The target is a thioredoxin-like negative regulator of GroEL from Burkholderiales. Its site is made mostly of loops and a stretch of helix, where acidic side chains mingle with hydrophobic ones.

Target sequence: MSAVLDLYCLCAEWCGTCREVRPTLEGLAAADAGLRLQWVDIEDEAERVGDLDIETFPTLLLAQGEQVLFFGPSLPQEAALRQLVLRAQEGRALQGAEPQAQALLQRLRG

Starting design, a 77-residue minibinder: NFSHLNSPEFLRYFRILETSLRIFGEQRGDPNVSRKVDRILRVVREKGLTVRDIRGLFPALRRVRTLDEILAAAEAA

Predicted complex (target, then binder):
């Protein structure tokens, strides 16, 4: 049985795209007990987030325990997000599991 | 006194500010994002703004439409 998949959504309050995607992400998590959504406002959580170099909001970090499975820009459609989650639940690193993402995950888990 | 500019706490907030400003400008289609962000960050360093001042700039991003307005806020801080 796979461990819980943590989905961190990195955003800022002023980002309209973040507000638009949030209900979709909340819906995915509500329908799947194996998926845990964590909303991270990088401005409010600046001390926790620390050094961060991302290109856009929303940016997603998907992890199982200490393993980063995906780190990158959010996808525009619910169907694509659902497929991303399903593939991550298989436990294979999909994209973006580089040192920056691993370090960020450690800060977010701590 | 500007010794705080090298503190780990300041550097974390400074980096978050840089990231937020760049994405803000890009999402608004500003053709000069890099130059304007650099200018804002320069004002922050030259005036010796603190973590508290940086935290004050984050709410301004909700009220304004342009990086030029953020520059003005930093200059007024």
């Amino acid at each position: 049985m796979s461990a819980v998949l943590d989905l961190y959504c990195l955003c800022a309050e002023w980002c309209g795209t973040c507000r638009e995607v949030r209900p979709t992400l909340e819906g995915l998590a509500a329908a799947d007990a194996g998926l845990r959504l964590q909303w991270v406002d990088i401005e409010d959580e600046a001390e926790r987030v620390g050094d961060l170099d991302i290109e856009t909001f929303p940016t997603l970090l998907l992890a199982q325990g200490e393993q980063v499975l995906f780190f990158g820009p959010s996808l525009p459609q619910e169907a694509a997000l659902r497929q991303l989650v399903l593939r991550a639940q298989e436990g294979r690193a999909l994209q973006g599991a580089e040192p920056q993402a691993q370090a960020l995950l450690q800060r977010l888990r701590g | 006194n500007f010794s705080h500019l090298n503190s780990p706490e300041f550097l974390r907030y400074f980096r978050i500010l840089e990231t937020s400003l760049r994405i803000f400008g890009e999402q608004r289609g500003d053709p000069n994002v890099s130059r304007k962000v650099d200018r804002i960050l320069r004002v922050v360093r030259e005036k010796g703004l603190t973590v508290r001042d940086i935290r004050g700039l984050f709410p301004a991003l909700r009220r304004v439409r342009t990086l030029d307005e953020i520059l003005a806020a930093a200059e007024a801080a």

The binder meets the site through helices 1 and 3. All structures and binding changes described here are computed predictions, not observations. Each variant is made from and compared with the working design, the best so far, and its edits are carried forward only where stated.

Is Arg15→Met + Phe58→His predicted to make a better binder? Binder Arg15 forms a salt bridge with target Asp51, and Phe58 rests against target Glu43.

Result: No, it is predicted to be far worse. The variant finds no reliable placement, so contacts cannot show which edit is responsible.

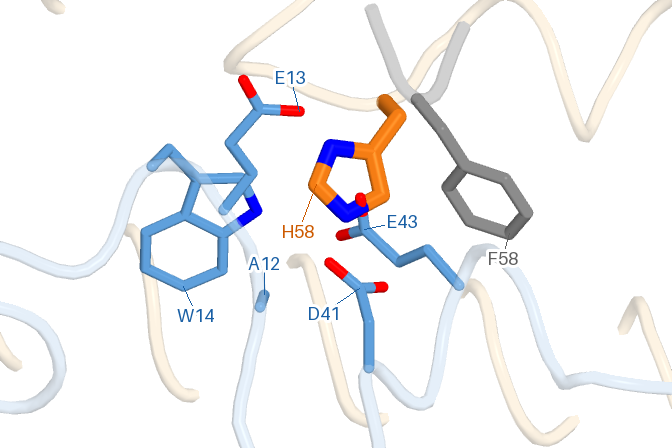
Phe58→His laid onto the earlier pose, with the old side chain gray, the new one orange, and target residues including Trp14 and Glu43 blue. In every panel, a dashed line is a polar contact in that particular model; the text follows the consensus of the predictions, so the two can differ.

Does Arg22→Thr + Phe58→Tyr weaken or strengthen the modelled association? Binder Arg22 hydrogen-bonds to the backbone of target Ile54, while Phe58 contacts target Glu43.

Result: It greatly weakens it in the model. Tyr58 keeps its contact, but Thr22 is probably too short to reach the target. Binder Thr19 also loses its hydrogen bond to the backbone of target Leu52.

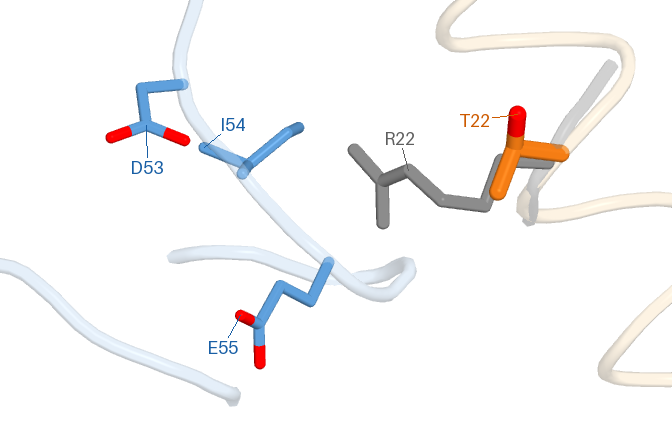
Arg22→Thr with target Asp53, Ile54 and Glu55.

Would you expect Arg22→Glu + Phe24→Trp to loosen the binder's hold? Arg22 bonds to the target backbone, and Phe24 lies against target Trp14.

Result: Yes, the predicted hold loosens sharply. The binder shifts, with Glu22 grazing target Arg87 and Trp24 hydrogen-bonding to target Gln77. Either an added acid near this acidic site or the larger ring could displace it.

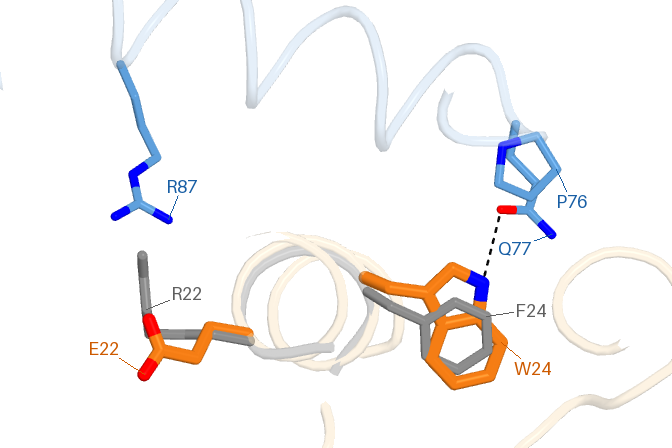
Arg22→Glu + Phe24→Trp with target Pro76, Gln77 and Arg87, the old binder laid onto the new pose.

Is Arg15→Met + Arg28→Lys predicted to bind better? Binder Arg15 pairs with target Asp51, whereas Arg28 only brushes target Trp14.

Result: No, the prediction is much worse. Met15 hardly reaches Asp51, and Lys28 makes no lasting contact. Both variants carrying Met15 fare badly, which suggests that the salt bridge matters.

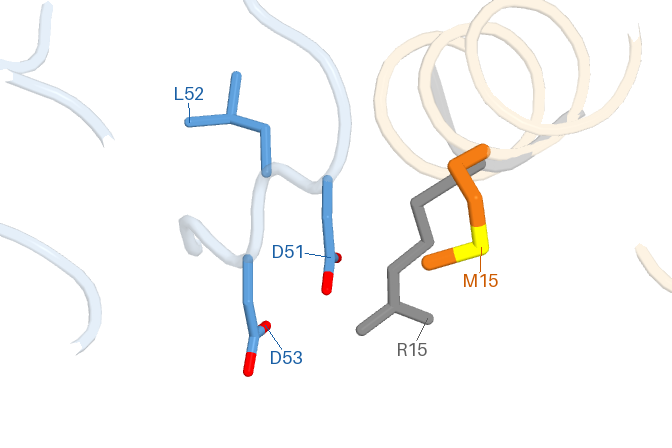
Arg15→Met with target Asp51, Leu52 and Asp53.

Does Tyr13→His + Ala73→Val weaken or strengthen the computed association? Binder Tyr13 lies against target Ala46 and Glu47, while Ala73, in helix 4, is off the interface.

Result: It does neither, with predicted binding about the same. His13 covers the same two residues and Val73 stays out of contact, so a smaller ring seems sufficient at position 13.

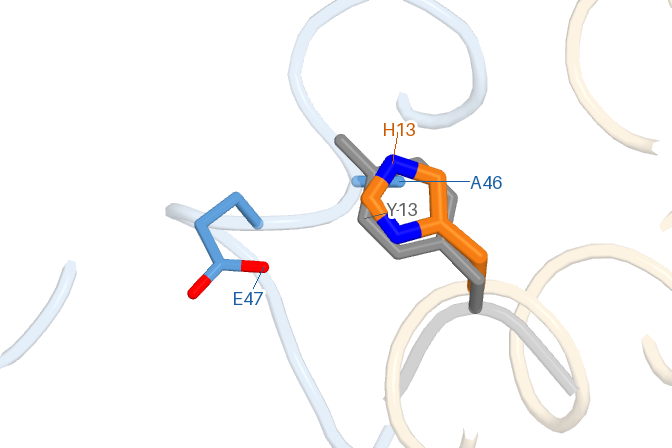
Tyr13→His with target Ala46 and Glu47.

Would you expect Phe58→Leu + Arg62→Gln to loosen the hold? In helix 3, Phe58 touches target Glu43, while Arg62 leans on target Trp14 and forms a salt bridge with target Glu13.

Result: Yes, the modelled hold is far looser, and the binder's position becomes uncertain. Removing both a ring and a positive charge may deprive helix 3 of its footing.

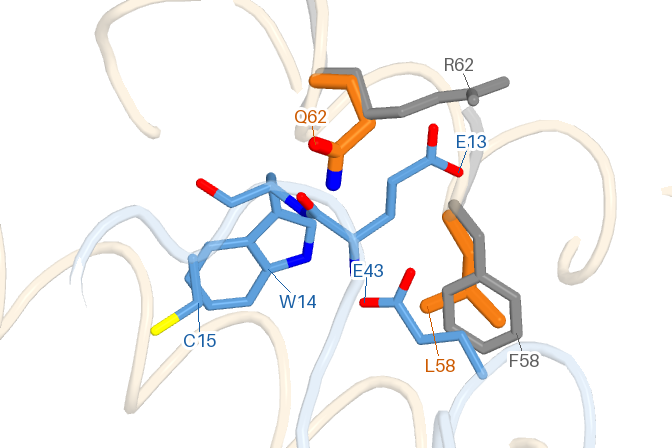
Phe58→Leu + Arg62→Gln laid onto the earlier pose, with target Glu13, Trp14 and Glu43.

Is Tyr13→His + Gln27→Asp predicted to be the better binder? Tyr13 contacts target Ala46 and Glu47, and Gln27 hydrogen-bonds to the backbone of target Phe57.

Result: No, it is predicted to be worse. His13 keeps its contacts, but Asp27 loses the bond and only skims target Trp14. Since His13 was tolerated earlier, the shorter, acidic Asp27 is the likelier cause.

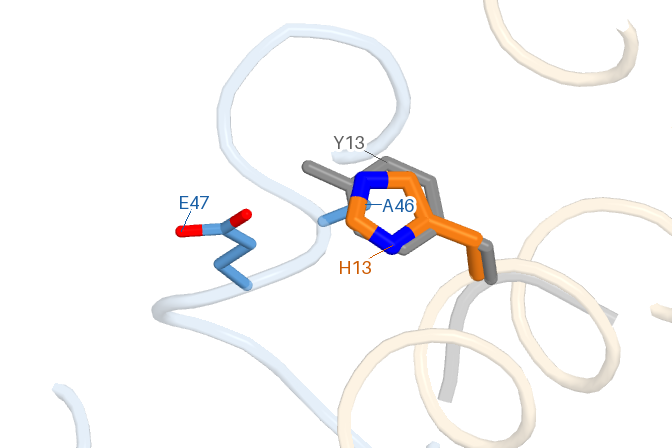
Tyr13→His beside target Ala46 and Glu47.

Does Tyr13→Met + Gln27→Leu weaken or strengthen the predicted association? These edits replace the binder's ring on target Ala46 and Glu47 and its amide bonded to target Phe57.

Result: It severely weakens it in the model, leaving no dependable pose. A leucine side chain cannot hydrogen-bond, which may contribute, but its effect cannot be separated from that of Met13.

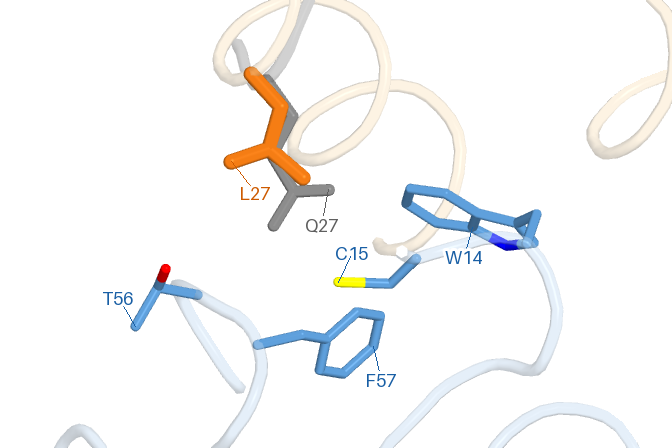
Gln27→Leu with target Trp14, Thr56 and Phe57.

Would you expect Ser20→Ala + Phe58→Trp to loosen the hold? Both original residues touch target Glu43, and Ser20 hydrogen-bonds to it.

Result: Yes, the computed hold is much looser, and the binder cannot be placed with confidence. Plausibly, the hydroxyl is missed or the bulky tryptophan crowds Glu43.

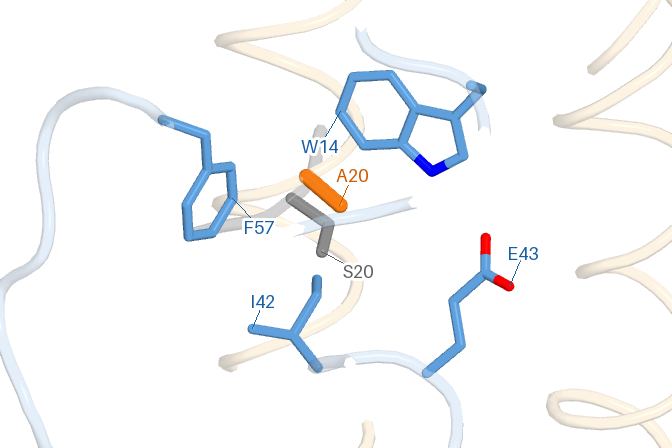
Ser20→Ala with target Trp14, Ile42 and Glu43.

Is Glu26→Lys + Arg62→Tyr predicted to improve binding? Binder Glu26 scarcely meets target Glu55, while Arg62 pairs with target Glu13 and touches target Trp14.

Result: No, predicted binding is worse. Lys26 gains a salt bridge to Glu55, and Tyr62 keeps the packing but loses the bridge to Glu13. Binder Arg22 also loses its backbone bond. These losses appear to outweigh the gain.

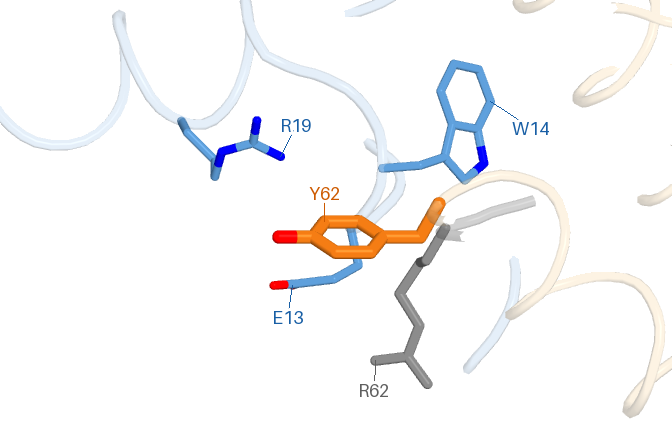
Arg62→Tyr with target Glu13, Trp14 and Arg19.

Does Tyr13→Arg + Ile16→Val weaken or strengthen the modelled association? Binder Tyr13 sits on target Ala46 and Glu47, and Ile16 nestles among target Ile42, Ala46 and Val49.

Result: It is predicted to weaken it greatly, even though Arg13 adds a salt bridge to Glu47. Val16 touches target Glu43 but misses Val49, and binder Thr19 loses its backbone bond. Valine may underfill this hydrophobic patch.

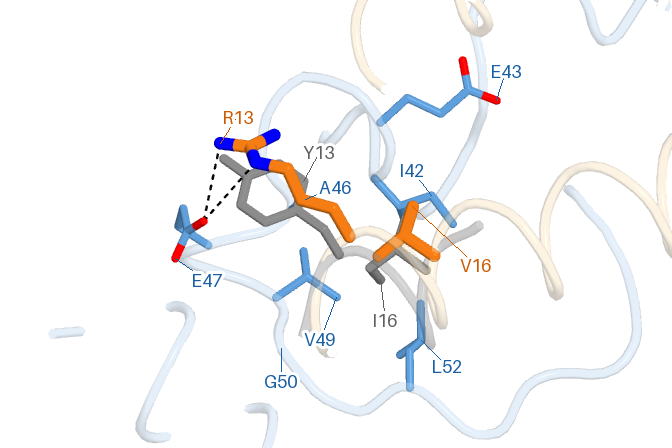
Tyr13→Arg + Ile16→Val with target Ile42, Ala46, Glu47 and Val49.

Would you expect Phe58→Leu + Leu61→Phe to loosen the hold? Binder Phe58 rests on target Glu43, and Leu61 on target Trp14.

Result: Yes, the predicted hold is far looser. Both new residues keep those partners, and binder Arg62 gains a bridge to Glu43. However, Ser20 leaves Glu43 and Ile16 leaves target Ile42, so reshaping helix 3 seems to disturb helix 1.

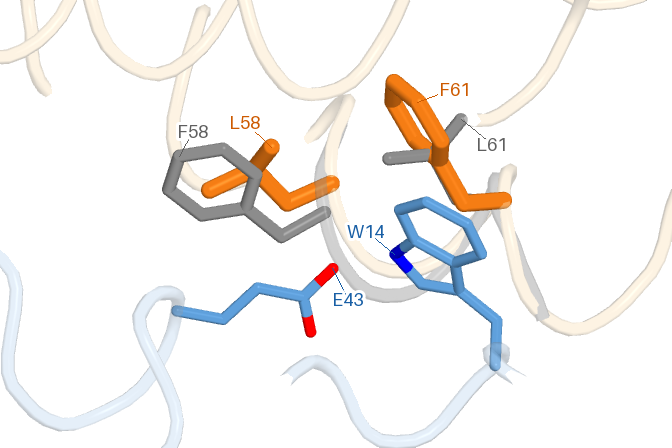
Phe58→Leu + Leu61→Phe with target Trp14 and Glu43.

Is Tyr13→His + Glu26→Arg predicted to make a better binder? Tyr13 touches target Ala46 and Glu47, and Glu26 grazes the like-charged target Glu55.

Result: Yes, it is predicted to be better and becomes the working design. His13 keeps its contacts, while Arg26 forms a salt bridge with Glu55 and hydrogen-bonds to its backbone. Binder Arg12 and Ile16 gain packing, although Arg22 loses its backbone bond. His13 brought no evident gain earlier, so the charge reversal is the likelier reason, though it is not tested alone.

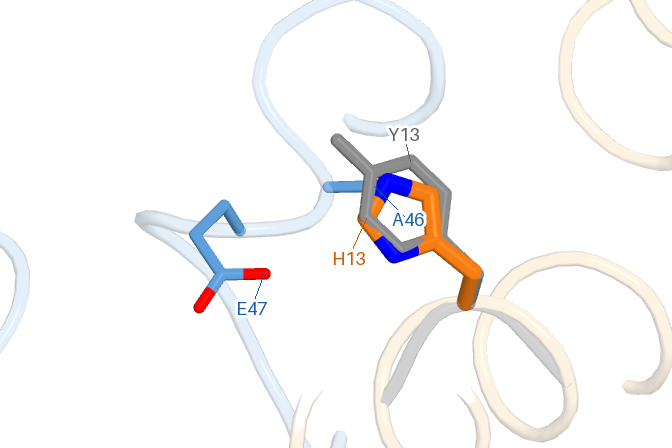
Tyr13→His next to target Ala46 and Glu47.

Does Arg15→Tyr + Ser20→Asp weaken or strengthen the computed association? Binder Arg15 pairs with target Asp51, and Ser20 hydrogen-bonds to target Glu43.

Result: It drastically weakens it in the model, and no trustworthy pose emerges. Removing a positive charge near one acid while adding a negative charge beside another probably suits this site poorly.

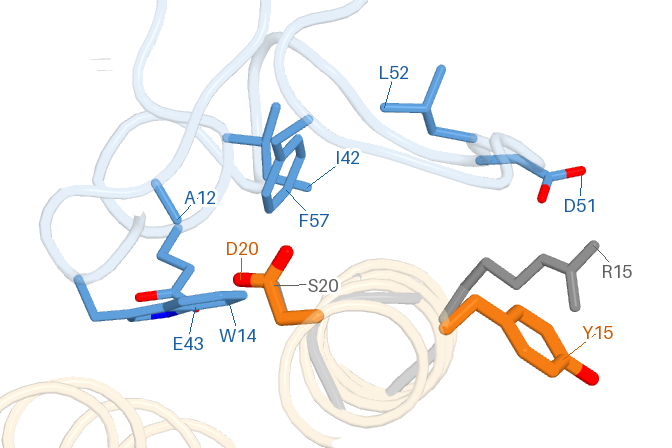
Arg15→Tyr + Ser20→Asp laid onto the earlier pose, with target residues including Glu43 and Asp51.

Would you expect Phe10→Trp + Glu18→Arg to loosen the hold? Both positions lie in binder helix 1 without consistently touching the target.

Result: No, the predicted hold is essentially unchanged. Neither new side chain engages the target, and binder Arg15 loses its salt bridge to target Asp51. Added positive charge may help little without a partner.

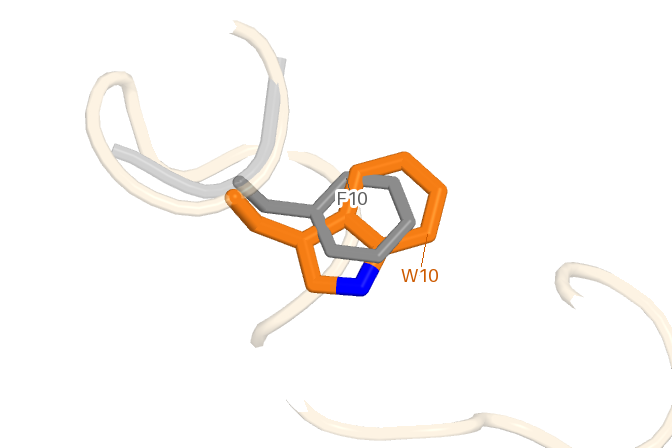
Phe10→Trp, with no target residue close enough to draw.

Is Arg39→Glu + Pro59→Glu predicted to bind better? Neither binder Arg39, in helix 2, nor Pro59, in helix 3, has a stable target contact.

Result: Yes, it is predicted to be better, and both edits are carried forward. Neither glutamate engages the target, but binder Glu9 now touches target Glu47, and Arg62 gains a salt bridge to target Asp41. Contacts at the edited positions do not explain the gain; replacing proline might help helix 3 settle.

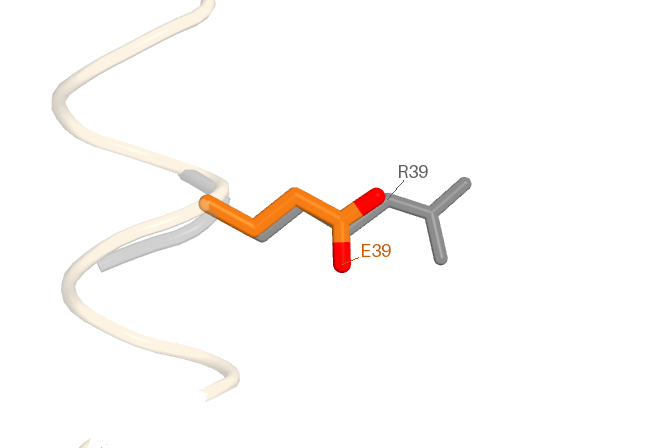
Arg39→Glu, with no target residue near enough to show.

The best design overall carries Tyr13→His + Glu26→Arg + Arg39→Glu + Pro59→Glu. It is predicted to bind far better than the starting design, with a confidently modelled interface.

Final sequence: NFSHLNSPEFLRHFRILETSLRIFGRQRGDPNVSRKVDEILRVVREKGLTVRDIRGLFEALRRVRTLDEILAAAEAA

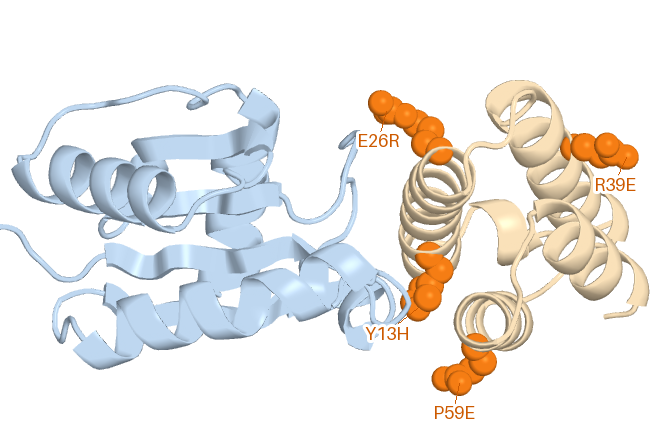
The final complex, with the target pale blue, the binder pale orange and the changed side chains as orange spheres.

The predictions favor a binder whose positive charges meet specific target acids: Arg12 at Glu47, Arg15 at Asp51 and Asp53, Arg26 at Glu55, and Arg62 at Glu13, Asp41 and Asp44. Hydrophobic side chains supply the packing, with Ile16 against target Ile42, Ala46 and Val49, and Ile23, Phe24 and Leu61 around target Trp14. Small hydroxyl side chains, Thr19 and Ser20, bond to the target's Leu52 backbone and Glu43, respectively. Binder position 13 accepts tyrosine or histidine.

The predictions also favor keeping binder Phe58, Arg22 and Gln27. Every variant replacing one of them fares worse, although the latter two no longer make their backbone bonds in the final model. They argue against acids at binder positions 20, 22 and 27, uncharged residues at 15 and 62, and a smaller side chain at 16. Because the edits come in pairs, each of these preferences remains an inference.